Scientist: The target is the EF hand domain-containing protein from Hexamita inflata.

Target sequence: MGCSSNAHVHSKVIKTDERGIHHYPVDELIKEFNLADKDKSGSLNVDEIIALMLKLGVKLDTTQRSEVEKLMMIADDQKTKKLEFHEFKQFMYAILNSSPQATVTFLFFVGDKDESGTIEQVELFKILKKAGSKATEEQVKEYMKHQMKADSKCVDLKTFKELLIHLKVK

Starting minibinder sequence: NYEEIRELMEKLFDALIEYYGEDDEDVNEKVEEYEGASDSELSHLFAAILVRFSFTDSEIVSDLLKKTFIALEELENQ

Structure prediction before any mutation:
């Protein structure tokens, strides 16, 4: 059952929508989260997250634990070094649609909170700040105006990557 | 391959140093992390560099960020 950490996960539980975006059923995530949360604290530490990822069929190189920790910190809104269920759900969504090596793609999907395949400008700024950007909200807003040519308030993955690598919109 | 990635990242640091100056703490922090980084750490390091410096108003920096990003994506898809 070895599959990549992106579109090739073989679990029969995972659903892929019309855009090719992978979704883990919320009911199954709740079930697995609660089983892993043995002390019923409402959150999972990095070891519990890694064990659960492996149980759910996400292929990991165990020597890459520090990369998972770094990705987990991006999803950790409260900076507790643990993930509550909502943060875990976003983390798993991002892992299903990216890989540990595709950190920029992971960042996008953590920001895609409604799992629609796009993120809004406000969420873009929040994700950039969580990932260490020195940009101000005004810089991001102004940059998006120049890159997107219209009053669009949402970006897809392609536009997100273009924004980060400073591509001029034609 | 990681040799190409390292060559691009070193050129990127040269461009960042030229733009921000030799004493810029944010650039120097990433240079130090790069010097200690194994090949397996380069993808995460570059993502952090990209996010930190993506708003730098320099065509040279922008070009190098783009080239490094593409090279890392190609490596990931192997």

Colleague: All structures and binding effects here are computed predictions, with none measured in a laboratory.

Scientist: What does S43E/F55R do? Binder S43 hydrogen-bonds to the backbone of target Q101, and loop residue F55 lies against target A135, Q139, V140 and Y143.

Colleague: The modelled interaction gets weaker, and the variant has no reliable pose. Charge may suit F55's largely nonpolar patch poorly, but either mutation could be responsible.

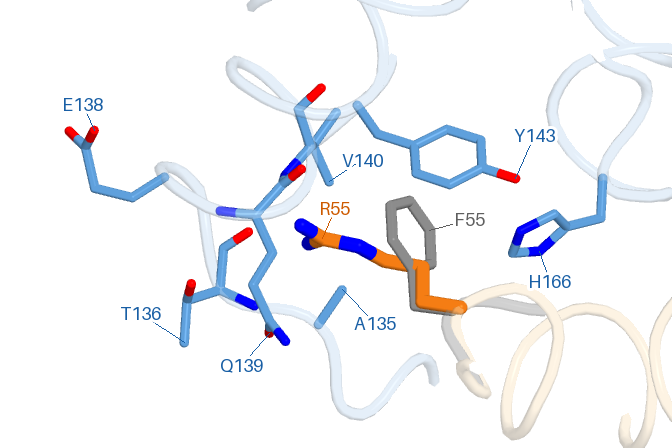
F55R overlaid on the earlier pose near target A135, Q139, V140 and Y143, with the old side chain gray, the new one orange and target residues blue. Only one of the repeated predictions is pictured each time, with dashes for its possible hydrogen bonds; the text goes by what most predictions agree on, which may be fewer bonds.

Scientist: And V51T/F69P? V51, in the binder's third helix, meets target L128, A131 and S133. F69, in the fourth, meets target V104, K161 and I165.

Colleague: This variant is predicted to bind more weakly, with its placement uncertain. Threonine adds polarity at a greasy contact, while proline removes a ring and tends to break helices, so both are suspects.

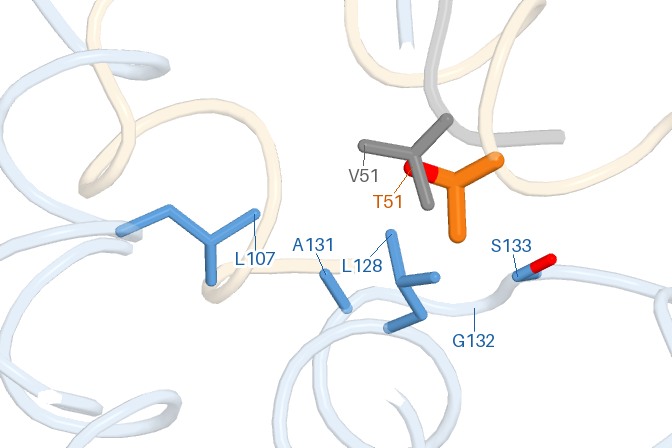
V51T overlaid on the earlier pose near target L128, A131 and S133.

Scientist: What about V51Q/S62T? Besides that valine, it changes binder S62, which rests against target H166.

Colleague: Predicted binding weakens, and no dependable pose emerges. Glutamine may be too long and polar for the valine's site, though the pair doesn't isolate it.

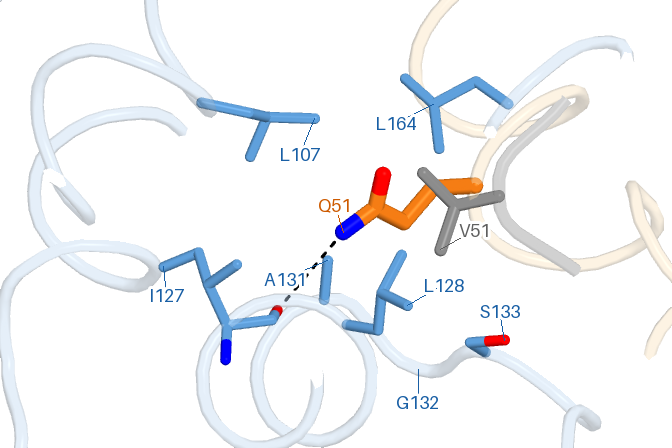
V51Q beside target L128, A131 and S133.

Scientist: L72, in the binder's fourth helix, has no lasting target contact. What happens with L72F?

Colleague: The modelled interaction is essentially unchanged. Phenylalanine makes no lasting contact either, and the starting design remains the current lead.

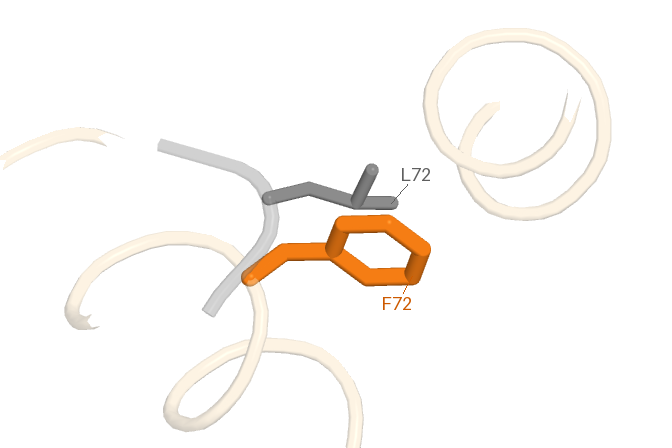
L72F, with no target residue close enough to draw.

Scientist: How does S54H/K66L fare? Binder loop residue S54 touches target L164 and makes a backbone hydrogen bond to target H166. Binder K66 leans on target I165.

Colleague: It is expected to bind more weakly. Its pose is too uncertain to show which mutation is responsible, or why.

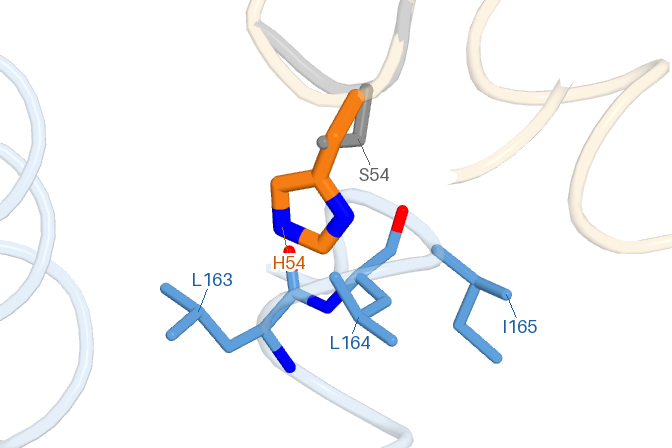
S54H overlaid on the earlier pose near target L163, L164 and I165.

Scientist: Suppose that serine beside target L164 changes alone, as S54F?

Colleague: The modelled interaction gets weaker, with no trustworthy pose. Perhaps this loop cannot accommodate another ring beside its own F55, but no contacts confirm that.

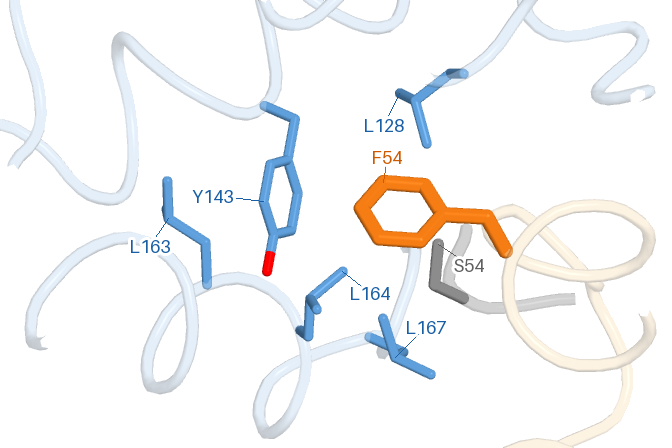
S54F near target L128, Y143 and L164.

Scientist: Next is H44N/A47I, in the third helix. Binder H44 hydrogen-bonds to target E67 and T103 and touches K70, while binder A47 sits against target T103.

Colleague: Predicted binding stays about level, so neither is kept. N44 retains only the E67 bond, and I47 adds contact with target V104. The binder also loses S43's bond to target Q101 and some fourth-helix packing, so gains and losses may cancel.

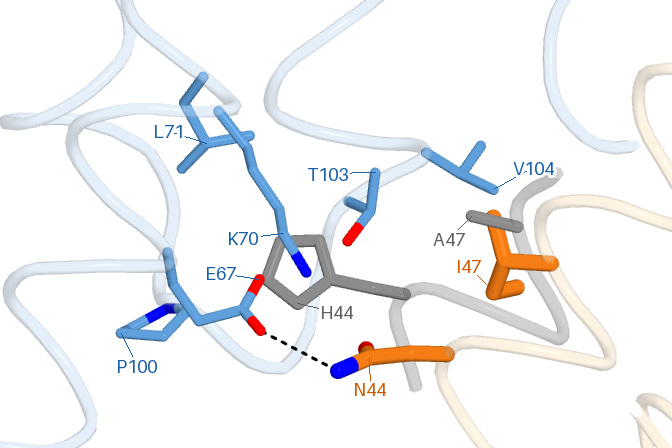
H44N/A47I near target E67, K70, T103 and V104.

Scientist: And V51Q by itself, replacing the valine against target L128, A131 and S133?

Colleague: The variant is predicted to bind more weakly and has no settled pose. Glutamine alone is enough to do harm, suggesting that this site prefers a compact nonpolar side chain.

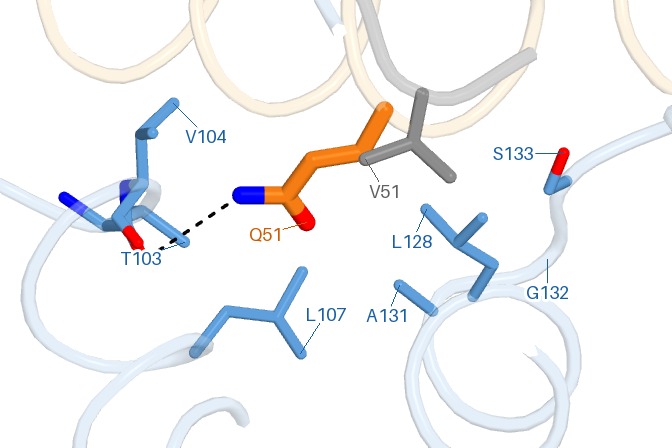
V51Q among target L107, L128, A131 and S133.

Scientist: What of S54A/F55K, changing the loop residues against target L164 and Y143, respectively?

Colleague: The modelled interaction weakens, and the binder's position is unclear. As with arginine, a positive charge replaces a nonpolar ring at binder position 55, a plausible cause, although alanine could contribute.

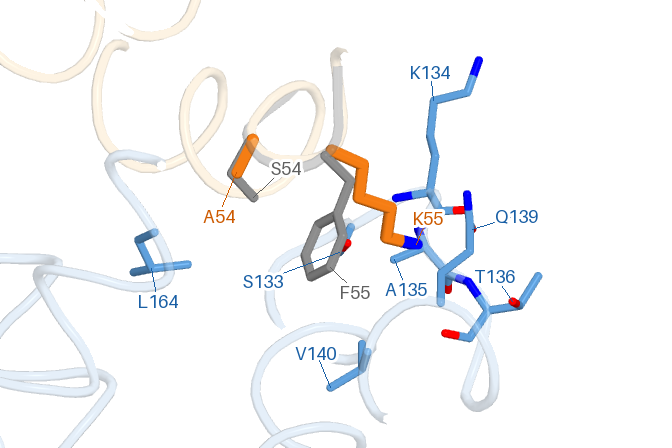
S54A/F55K overlaid on the earlier pose near target A135, Q139, V140 and L164.

Scientist: Then H44F/F55L? That replaces the histidine bonded to target E67 and T103, and the ring on the target's A135 and Y143 patch.

Colleague: This variant is predicted to bind more tightly and becomes the current lead. F44 packs against target K70, L71, I74 and T103, while L55 touches target A135 and L167. Binder S40 gains a hydrogen bond to target E67, and S43 one to target T103's backbone, though S54 leaves target L164. Added nonpolar packing may help, but the mutations can't be credited separately.

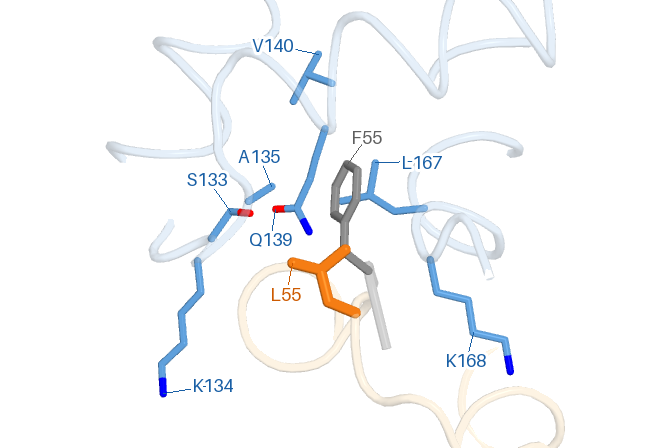
F55L near target A135, Q139, V140 and L167.

Scientist: From there, what does A47L/V51L do? Binder A47 touches target T103, and V51 now meets target L128, A131, G132 and S133.

Colleague: The modelled interaction gets weaker. L47 reaches target L107, but L51 loses L128 and G132. Binder F44 also leaves target L71, and R52 loses its bond to target G132. The larger side chains may hold the helix away from the surface.

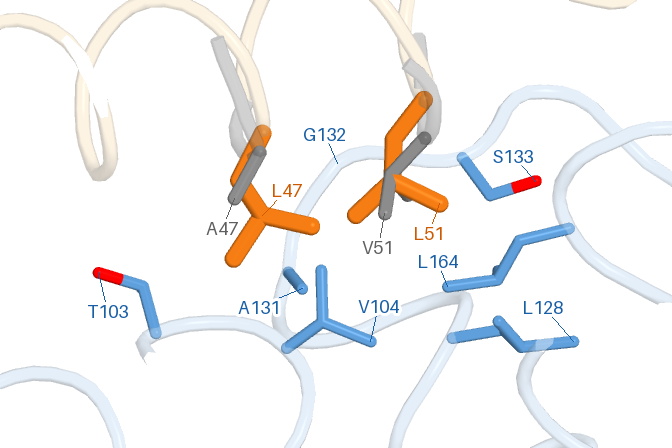
A47L/V51L near target T103, L128, A131 and S133.

Scientist: How about R52N/S62D? Binder R52 bonds to target G132's backbone and lies against target K134, despite their like charges. Binder S62 now hydrogen-bonds to target K168.

Colleague: Weaker binding is predicted. N52 keeps the G132 bond but loses K134, and D62 forms a salt bridge with K168. The charges look better matched, so they don't explain the result; arginine's lost packing might matter.

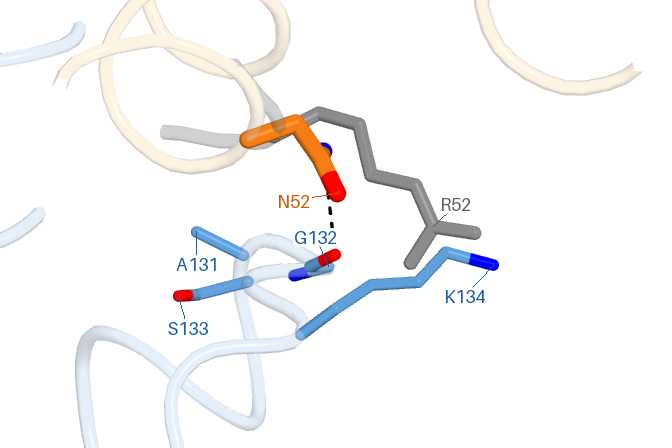
R52N near target G132, S133 and K134.

Scientist: What does S54F do in the current lead, where the serine touches target L167?

Colleague: Here the modelled interaction gets stronger, and the mutation is carried forward. F54 nestles against target L128, Y143 and L164, with a backbone hydrogen bond to H166. Binder L55 shifts from target L167 to Y143, while the bonds from binder S40 and S62 disappear. The same mutation hurt earlier, so perhaps the smaller leucine next door leaves room for the ring, although binder position 44 differs too.

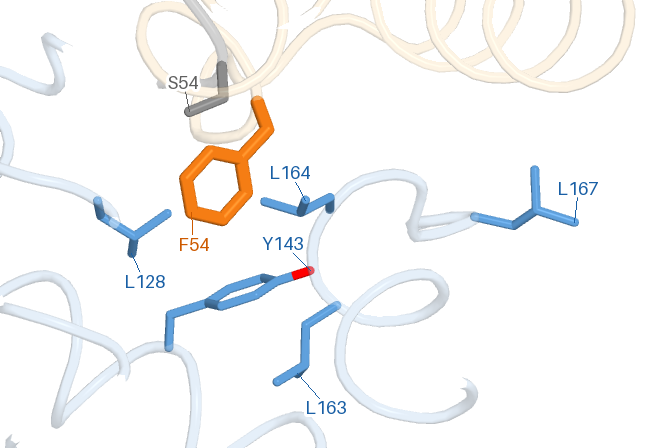
S54F among target L128, Y143 and L164.

Scientist: And S62E/E73Y, in the fourth helix? Binder S62 now only grazes target H166, and E73 forms a salt bridge with target K161.

Colleague: The variant is predicted to bind much more weakly. E62 reaches target L167 and K168, but Y73 holds no lasting contact. Binder E41 also loses a salt bridge to target K70, and S43 its bond to target Q101. Losing the K161 bridge is a likely cause, though both variants with an acid at binder position 62 fare worse.

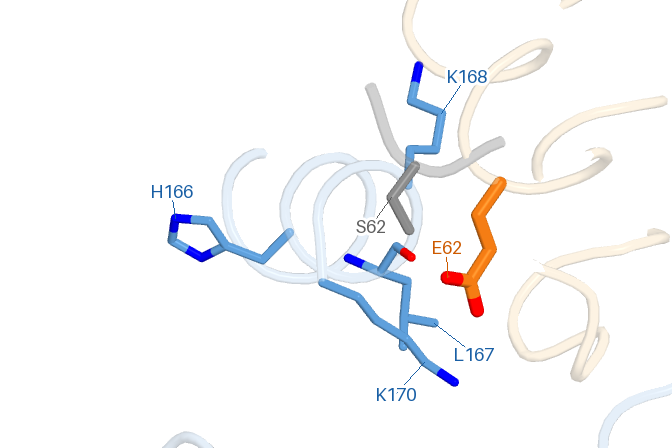
S62E near target H166, L167 and K168.

Scientist: What comes of Y19E/F44L? Y19, in the binder's first helix, has no stable target contact, while F44 lies against target K70, L71 and I74.

Colleague: Predicted binding tightens, making this the current lead. E19 stays off the target. L44 keeps only K70 of those partners and makes a backbone hydrogen bond to target T103. Binder S40 and E41 engage target E67, though E41's bridge to K70 goes. Leucine may let the helix seat better, but an indirect effect of E19 is also possible.

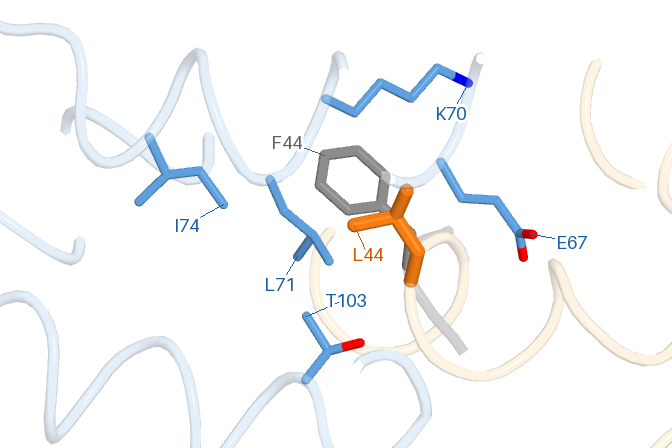
F44L near target E67, K70, L71 and T103.

Scientist: E76, near the binder's C-terminus, touches target A102. What about E76P?

Colleague: The modelled interaction barely changes, and the current lead stays. Proline makes no lasting contact, so the glutamate probably contributes little.

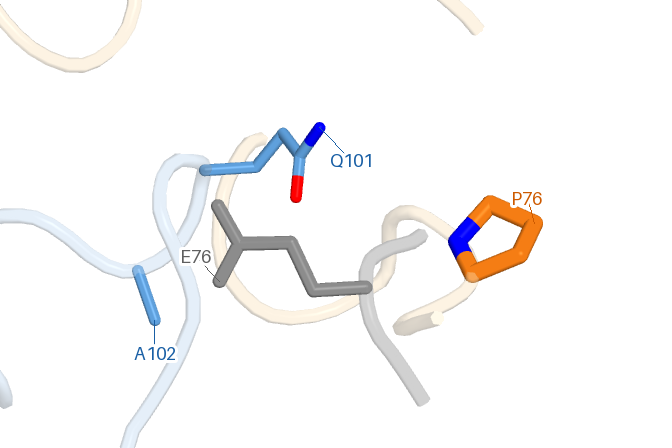
E76P near target Q101 and A102.

Scientist: And L72F/E76L, changing the leucine that sits off the target and that glutamate against target A102?

Colleague: It is predicted to bind more tightly, and both mutations are kept. F72 still makes no lasting contact, while L76 packs against target Q101 and A102. That packing is the likelier explanation, since L72F was neutral earlier, but E76L never appears alone.

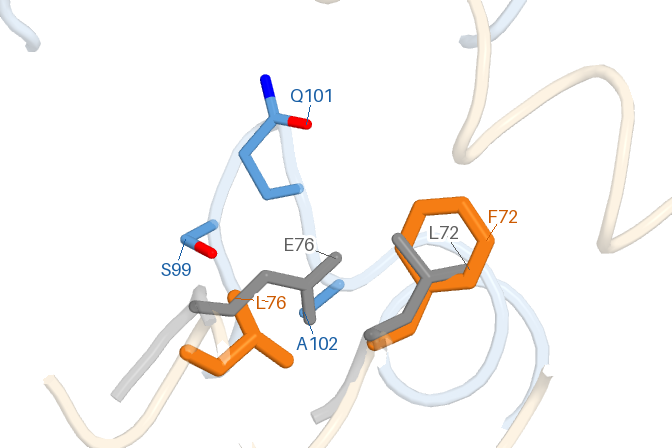
L72F/E76L with target S99, Q101 and A102.

Scientist: Which design is best overall?

Colleague: That last variant, carrying Y19E/H44L/S54F/F55L/L72F/E76L relative to the start. It is predicted to bind far more tightly than the starting design, with a confidently modelled interface.

Final sequence: NYEEIRELMEKLFDALIEEYGEDDEDVNEKVEEYEGASDSELSLLFAAILVRFFLTDSEIVSDLLKKTFIAFEELLNQ

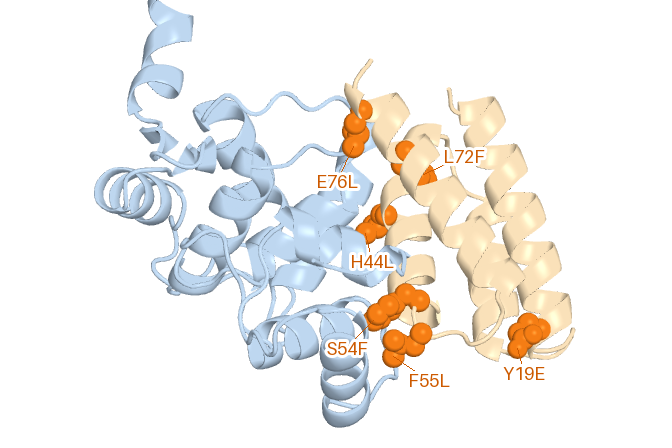
The final complex, with the target pale blue, the binder pale orange and side chains that differ from the start as orange spheres.

Scientist: So what does this target want from a binder?

Colleague: The predictions favor a nonpolar center: compact V51 against target L128 and A131, aromatic F54 against target L128, Y143 and L164, and leucine beside it at 55. Binder L50 and F69 cover target L164, V104 and I165. The best design also has leucines at 44, against target K70, and at 76, against target Q101 and A102.

Around these, it keeps hydrogen bonds from binder S40 to target E67 and from S43 to target Q101 and T103. Salt bridges join binder D26 to target K134, and binder E73 to target K161.

The predictions argue against glutamine at binder position 51 and against adjacent phenylalanines at 54 and 55. Paired mutations give more tentative warnings: enlarging 47 and 51 together, positive charge at 55, acids at 62, proline at 69, and giving up R52 or E73.